# Fitting a helical minibinder to a DUF1573 domain-containing protein

The site on this target, a DUF1573 domain-containing protein, is chemically mixed. Its strands and loops place prolines and isoleucines beside threonines, lysines and aspartates, so a binder must cover nonpolar surface without stranding polar groups away from water. All structures and outcomes here are computed predictions, and none has been checked by experiment.

Target sequence: MKRIFLGIITAGMLAACHQSNKTQQSNTTTETTVSAPGTTPAGAPVDTANAPIIRFEKDSYNFGKINQGDKVSYDFKFTNAGKTPLIITDAVASCGCTKPDWPKEPIKPGDKGVIKVVFNSAGKDGLQDKLITITGNTVPTQSVVHLVGEVIAPKSAK

Starting binder, 93 residues: GPISMYEFFQQFSLGFFNFLAYNRGNLTVERFRRFRRENERRFRRVIRHVEDEEERREHEERFREDMEMFFRLMLFMRDYYREQQRRERRRRQ

The two are predicted to dock like this:
Amino acid sequence: MKRIFLGIITAGMLAACHQSNKTQQSNTTTETTVSAPGTTPAGAPVDTANAPIIRFEKDSYNFGKINQGDKVSYDFKFTNAGKTPLIITDAVASCGCTKPDWPKEPIKPGDKGVIKVVFNSAGKDGLQDKLITITGNTVPTQSVVHLVGEVIAPKSAK
Amino acid sequence: GPISMYEFFQQFSLGFFNFLAYNRGNLTVERFRRFRRENERRFRRVIRHVEDEEERREHEERFREDMEMFFRLMLFMRDYYREQQRRERRRRQ
């Protein structure tokens, strides 16, 4: 995959011409792909029609108002609504959250899972919007959910 | 300049999904070992720019855990693809 790019740069003179710059009909709008499973991908998943689908019950949770120093735990429940196994390899949260916990084994079609998130509000105040980015074999490969709310600081800390 | 460790781990996951796609007809332990060696080299190039020792240790642990997870996922997907191919051949014949 990385080595495919090396083969292309030999042409260095693509800007030179050839009256070749046509309208966008044949060579600018057509992406040469082979879509069937088992073919060489072009740097992205090749089987977008059969990719698993991560369907969250809620993609945003409002924890309301909490006092600074409190922790919030929430489980973002999802279903694999696709027809192939769902693989999650990473989940990353905004500053203030512990590393999210996600299912490490494939989630079969129709099966459920959770992304477990903990937000520690120490050192925070005011309105919060914490993004949790989940990486998986979906299209697109990143899905985002939100943990939102307000942290109330002690009066002397403000 | 060098990519962050966050960017490395995102690229690491994408590389694994592409590894599965490129090799779906022939996922093998030997091919996974090549994927592992390539990403070990990439990891070493990126992590040397992390100055904090505790942060380096955390990233090294994460990399090992992710590689172990990817191996188990590769074995599952190898069996899944083999079964899918068997079903497709039976239906077409």

The binder meets the target with helices 1 and 3. Each step mutates the incumbent, the best design so far, and is judged against it. Mutations carry forward only when they improve on it.

## Step 1: L20A

Would L20A be considered an affinity-maturing change? No, it is predicted to erode affinity. The binder's Leu20, in helix 1, only grazes target Ile87, and alanine keeps no lasting contact. The binder shifts, gaining packing on target Lys108 but losing it on Val92 and Thr135. Leucine's bulk may help position the helix.

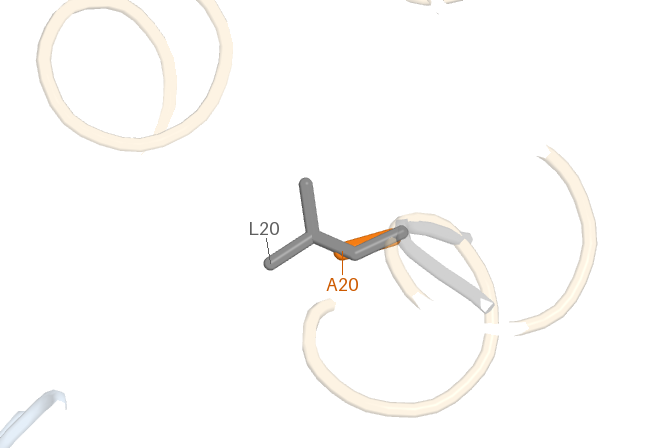
L20A is shown with the old binder laid onto the new pose, the old side chain gray and the new one orange; target residues, blue in close-ups, are too distant to appear. These views use one predicted model apiece and draw its polar contacts as dashes; the discussion ignores those that don't recur across predictions.

## Step 2: F17T and L20K

Is the interaction likely to be reinforced by F17T with L20K? No, it is likely to be severely undermined. In helix 1, the binder's Phe17 covers target Ile87, Thr89, Thr135, Gly136 and Asn137, while its Leu20 skims Ile87. The variant cannot be placed reliably. Losing the ring or adding a charge could spoil this patch, but the two effects cannot be separated.

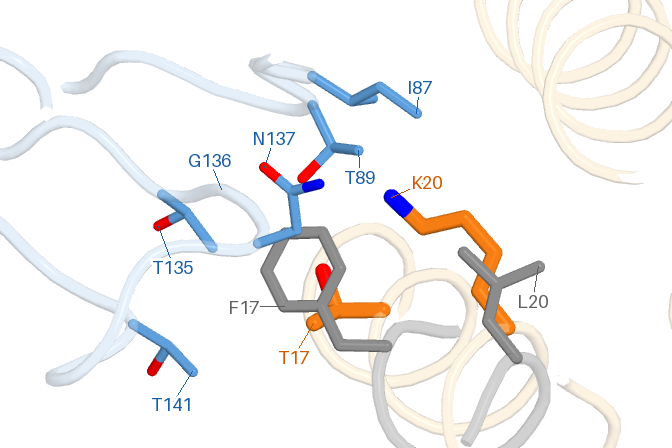
F17T and L20K are shown with target Ile87, Thr89, Thr135, Gly136, Asn137 and Thr141.

## Step 3: F16N

Is F16N an upgrade? No, it is predicted to be a large downgrade. The binder's Phe16, in helix 1, only brushes target Thr89, yet with asparagine there is no dependable pose. So light a contact hardly explains the loss. The hydrophobic ring may also support the binder's own helix packing.

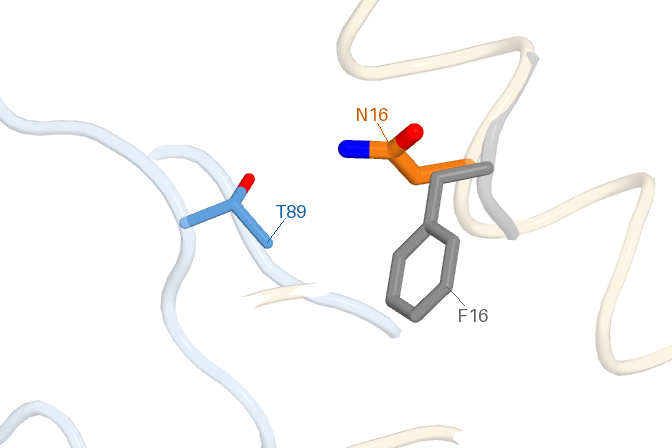
F16N is shown beside target Thr89, with the variant laid onto the earlier pose.

## Step 4: F70H

Relative to the incumbent, would F70H be expected to raise or lower binding? Neither; binding would likely stay about the same. The binder's Phe70, in helix 3, rests against target Thr89, which histidine scarcely reaches. The pose shifts and binder Tyr6 leaves target Val92. Neither contact appears essential.

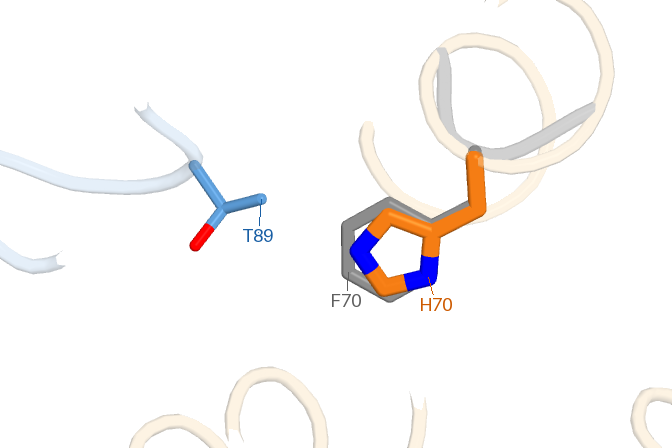
F70H is shown beside target Thr89, with the old binder laid onto the new pose.

## Step 5: Y6E and F76Y

Do Y6E and F76Y rate as positive, negative or null for affinity? Positive, the prediction says, and this variant becomes the incumbent. In helix 1, binder Tyr6 lies against target Val92, whereas glutamate finds no steady partner. In helix 3, binder Phe76 covers target Pro85 and Pro106, and tyrosine keeps Pro106 in a shifted pose.

Both mutations add polarity, which may suit partly exposed positions. The contacts do not explain the gain, however, and neither mutation can take the credit alone.

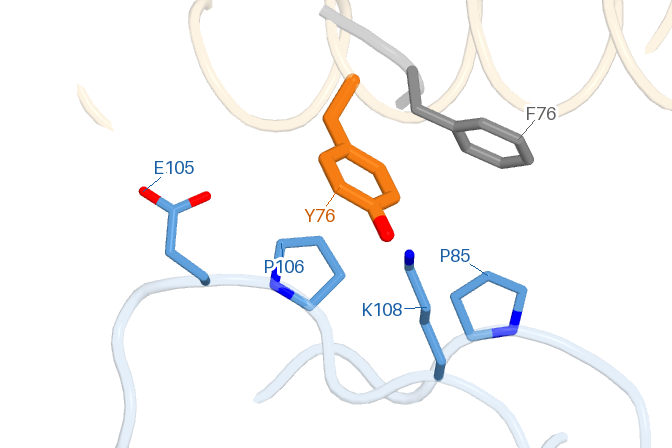
F76Y is shown with target Pro85, Glu105, Pro106 and Lys108.

## Step 6: Y80H

Would Y80H count as affinity maturation? No, predicted affinity erodes sharply. The binder's Tyr80, in helix 3, sits on target Pro85, and so does histidine, although the pose moves. Aromatic faces pair well with proline rings, and the smaller, more polar imidazole may make a poorer version of the same contact.

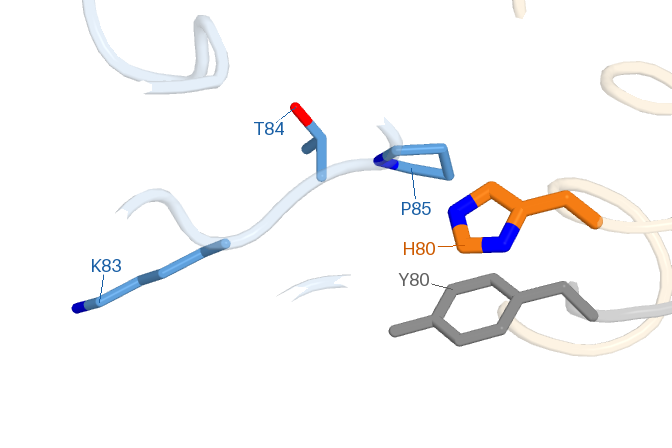
Y80H is shown with target Lys83, Thr84 and Pro85.

## Step 7: R24L and E58D

Are R24L and E58D likely to reinforce the interaction? No, they are expected to undermine it. Arg24, in a binder loop, forms a salt bridge with target Asp47 that leucine cannot make. Binder position 58, in helix 3, has no regular target contact with either acid. The lost charge pair is the plausible cause, though aspartate's weaker preference for helices could contribute.

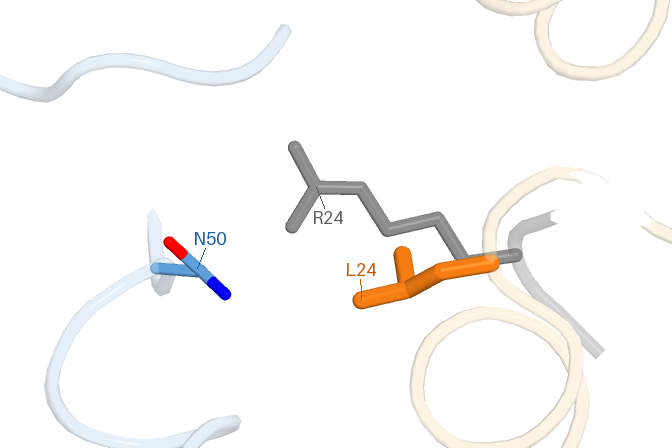
R24L is shown near target Asn50, with the old binder laid onto the new pose.

## Step 8: E6R

Is E6R an upgrade? No, it is modelled as more of a sidegrade. Neither side chain at this helix 1 position holds on to the target. The shifted pose brings binder Leu14 against target Ala42 and binder Asn18 against target Val46, without net benefit. The sign of the charge at position 6 seems unimportant, and Glu6 stays in the binder.

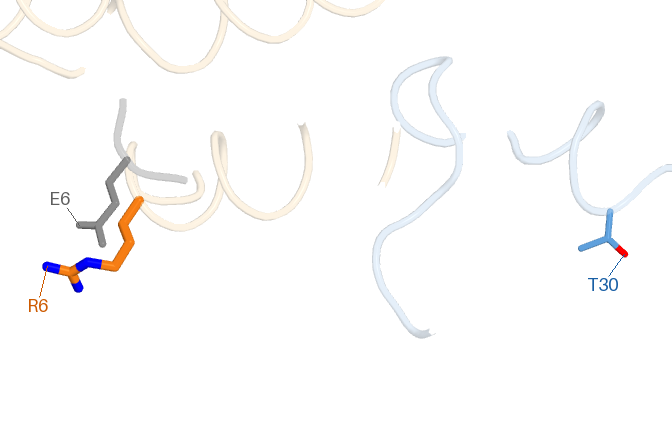
E6R is shown with target Thr30.

## Step 9: F17L

Would F17L be expected to raise or lower binding relative to the incumbent? Raise it, most likely, so F17L joins Y6E and F76Y in the new incumbent. Beforehand, the binder's Phe17 in helix 1 contacts target Thr89, Thr135, Gly136 and Asn137. Leucine gives up Thr135, keeps the others and adds target Ile87 and Thr141.

As the pose adjusts, binder Phe16 settles onto target Thr89 and binder Met69 reaches target Trp102 and Lys104, while binder Met77 leaves target Ile87. A branched aliphatic side chain may fit here better than a flat ring, while retaining hydrophobic bulk that threonine lacks.

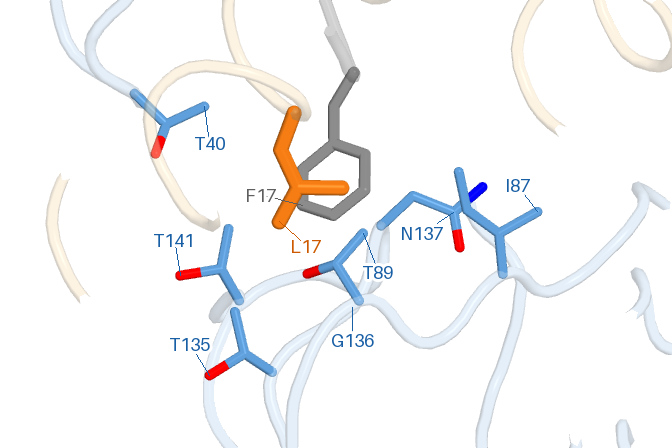
F17L is shown with target Thr40, Ile87, Thr89, Thr135, Gly136, Asn137 and Thr141.

## Step 10: M69S

Is M69S positive, negative or null for predicted affinity? Null, most likely. The binder's Met69, in helix 3, spans target Thr89, Trp102 and Lys104, while serine just skims Lys104. Target Ile87 also changes partners, from binder Leu17 to Met77. Methionine's contacts seem dispensable, or else the rearrangement makes up for them.

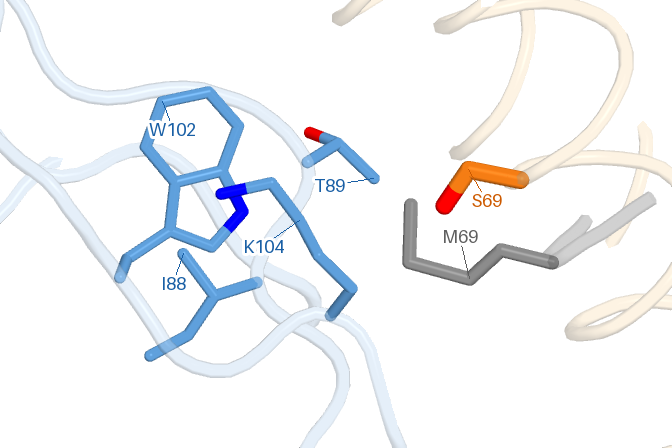
M69S is shown with target Ile88, Thr89, Trp102 and Lys104.

## Step 11: S4T and N18A

Would S4T with N18A mature affinity? No, computed affinity stays flat. Binder position 4, in a loop, has no lasting target contact either way. In helix 1, alanine loses the packing of binder Asn18 on target Thr39 and Thr40, while binder Leu14 picks up target Thr135. These changes may be minor or may cancel.

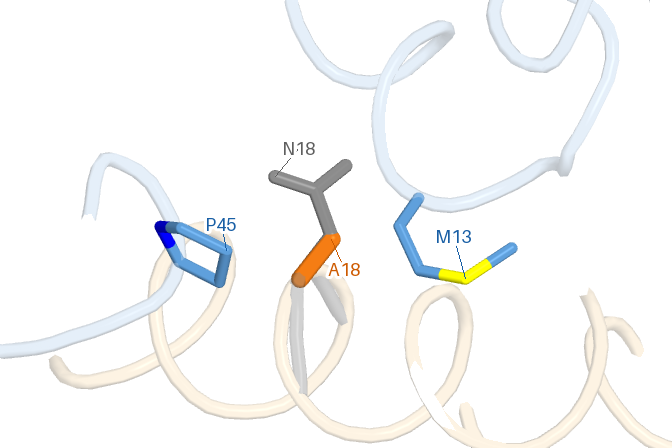
N18A is shown with target Met13 and Pro45, with the old binder laid onto the new pose.

## Step 12: N18S and A21V

Is the interaction likely to be reinforced by N18S and A21V? No, it is predicted to remain much as it is. Both lie in helix 1. Serine gives up target Thr39 and Thr40. Binder Ala21 lightly touches target Ala44 and Pro45, whereas the larger valine packs against target Val46. Binder Arg62 and Tyr80 also gain packing on target Lys99 and Thr84, respectively, to no evident advantage.

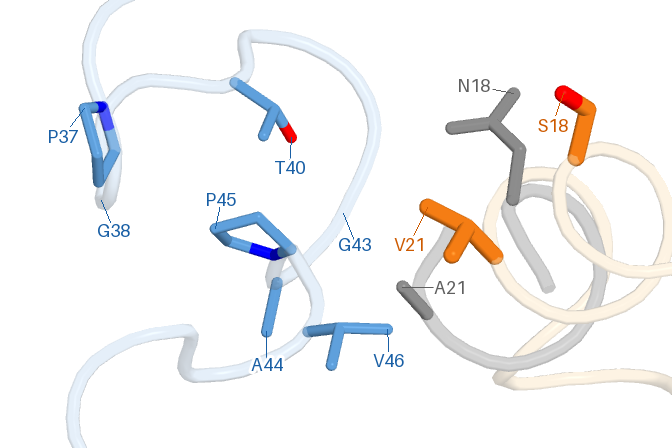
N18S and A21V are shown with target residues including Thr40, Ala44, Pro45 and Val46.

## Step 13: F16R

Is F16R an upgrade? No, the prediction is a steep downgrade. The binder's Phe16 now packs against target Thr89, and arginine keeps that contact while adding a hydrogen bond to its backbone. However, binder Met69 loses target Thr89 and Trp102, and target Ile87 passes from binder Leu17 to Met77.

Similar losses are tolerated in step 10, so the trouble probably lies at position 16 itself. Together with F16N, this suggests a need for hydrophobic bulk that a hydrogen bond cannot replace.

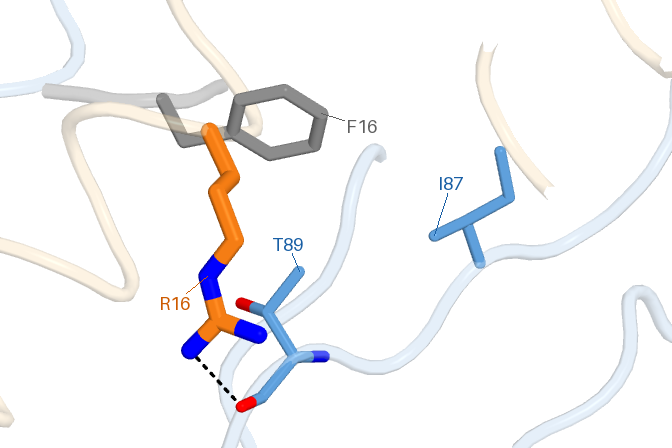
F16R is shown with target Ile87 and Thr89.

## Step 14: G1S and M69W

Would G1S with M69W be expected to raise or lower binding? Neither; it would likely match the incumbent. The binder's first residue remains unengaged. In helix 3, tryptophan keeps methionine's partners and adds a hydrogen bond to the backbone of target Lys104. Binder Tyr80 gains target Thr84 and a hydrogen bond to the Lys83 backbone, and binder Met77 gains target Ile87. Binder Leu17 loses target Ile87 and Thr141, perhaps offsetting these additions.

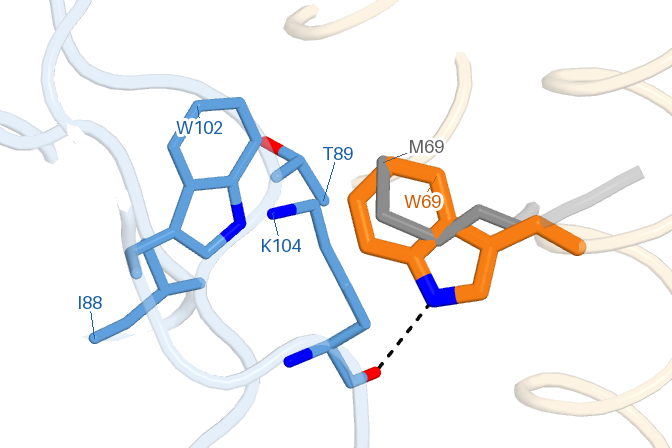
M69W is shown with target Ile88, Thr89, Trp102 and Lys104.

## Step 15: G15R and L73I

How do G15R and L73I rate for affinity: positive, negative or null? Null is the prediction. Binder position 15, in helix 1, has no stable target contact before or after. In helix 3, isoleucine covers target Ile87 and Pro106 just as leucine does, consistent with their similar size and hydrophobicity.

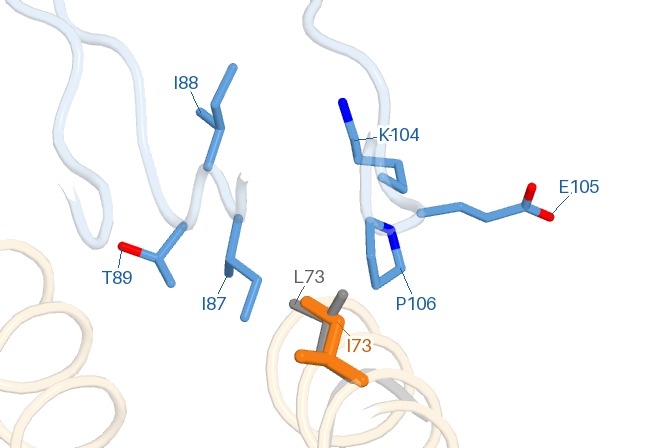
L73I is shown with target Ile87, Ile88, Thr89, Lys104, Glu105 and Pro106.

## Step 16: L14S and N18G

Would L14S and N18G be considered affinity-maturing? No, modelled affinity holds level. Serine removes the faint contact of binder Leu14 with target Thr135 and Thr141. Glycine exchanges the packing of binder Asn18 on target Thr39 and Thr40 for a glancing touch on Ala44. Both helix 1 side chains appear peripheral.

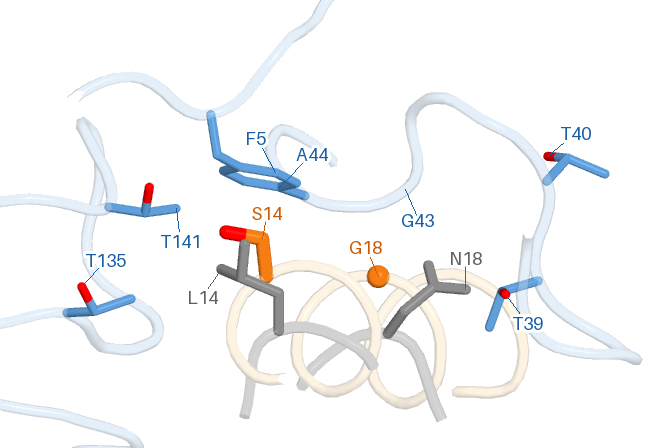
N18G and L14S are shown with target residues including Thr39, Thr40, Ala44, Thr135 and Thr141.

## Step 17: P2I and L73F

Are P2I and L73F likely to strengthen the interaction? No, they are expected to leave it as is. Binder position 2, in a loop, engages the target in neither form. In helix 3, phenylalanine retains target Ile87 and Pro106 and extends to Ile88, Thr89, Lys104 and Glu105. The wider footprint may cost as much in displacing water from polar groups as it earns in packing.

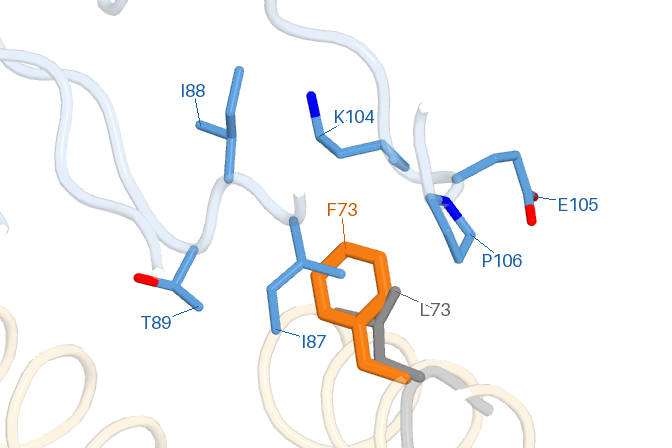
L73F is shown with target Ile87, Ile88, Thr89, Lys104, Glu105 and Pro106.

## Step 18: F70Y

Is F70Y an upgrade? No, it is a predicted sidegrade. Tyrosine preserves this helix 3 position's packing on target Thr89 and adds a hydrogen bond to that residue's backbone. The bond may simply replace one with water, yielding little net gain.

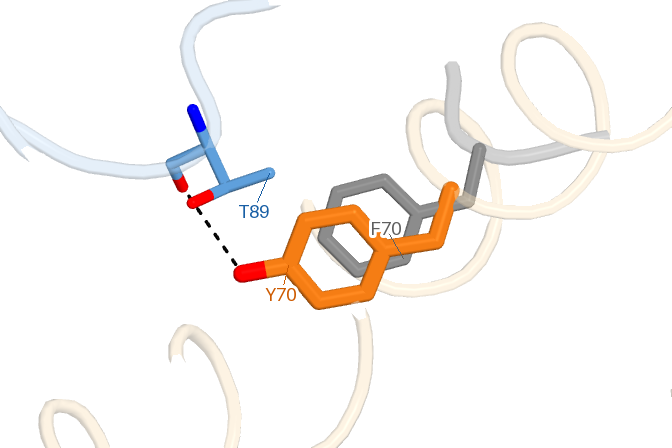
F70Y is shown with target Thr89.

## What this target wants from a binder

The best design overall comes from step 9. It carries Y6E, F17L and F76Y, has a confidently modelled interface, and is predicted to bind far better than the start.

Final sequence: GPISMEEFFQQFSLGFLNFLAYNRGNLTVERFRRFRRENERRFRRVIRHVEDEEERREHEERFREDMEMFFRLMLYMRDYYREQQRRERRRRQ

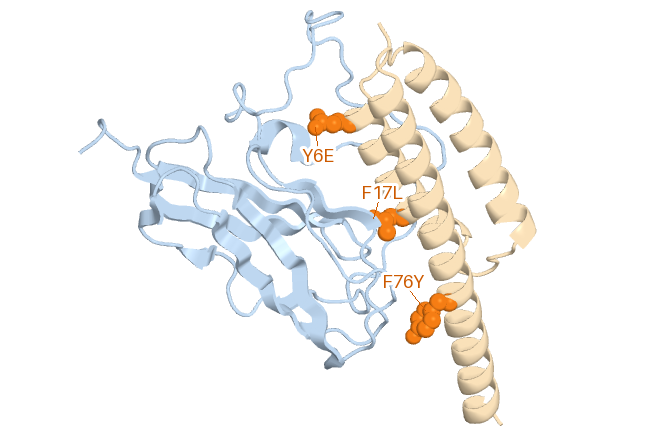
The final complex shows the target in pale blue and the binder in pale orange, with the side chains changed by Y6E, F17L and F76Y as orange spheres.

The predictions favor a largely hydrophobic face laid across target Pro85, Ile87, Thr89 and Pro106. On binder helix 1, they prefer phenylalanine at 16, leucine over phenylalanine at 17 and leucine over alanine at 20. Nearby, binder Ser13 hydrogen-bonds to target Thr89, though no step tests it.

On binder helix 3, they strongly prefer tyrosine to histidine at 80. Tyrosine at 76 is supported only together with Y6E, and position 73 accepts leucine, isoleucine or phenylalanine. Binder Met77 on target Pro85 and the salt bridge from binder Arg62 to target Asp90 are present but never varied. Keeping binder Arg24 is prudent, although its salt bridge is not among the final contacts. Positions 6, 14, 18, 69 and 70 appear more permissive.

Above all, the predictions favor avoiding polar or charged replacements for the binder's Phe16, or for positions 17 and 20 together. They give no reward for the extra bulk or hydrogen bonds tried at 69, 70 and 73.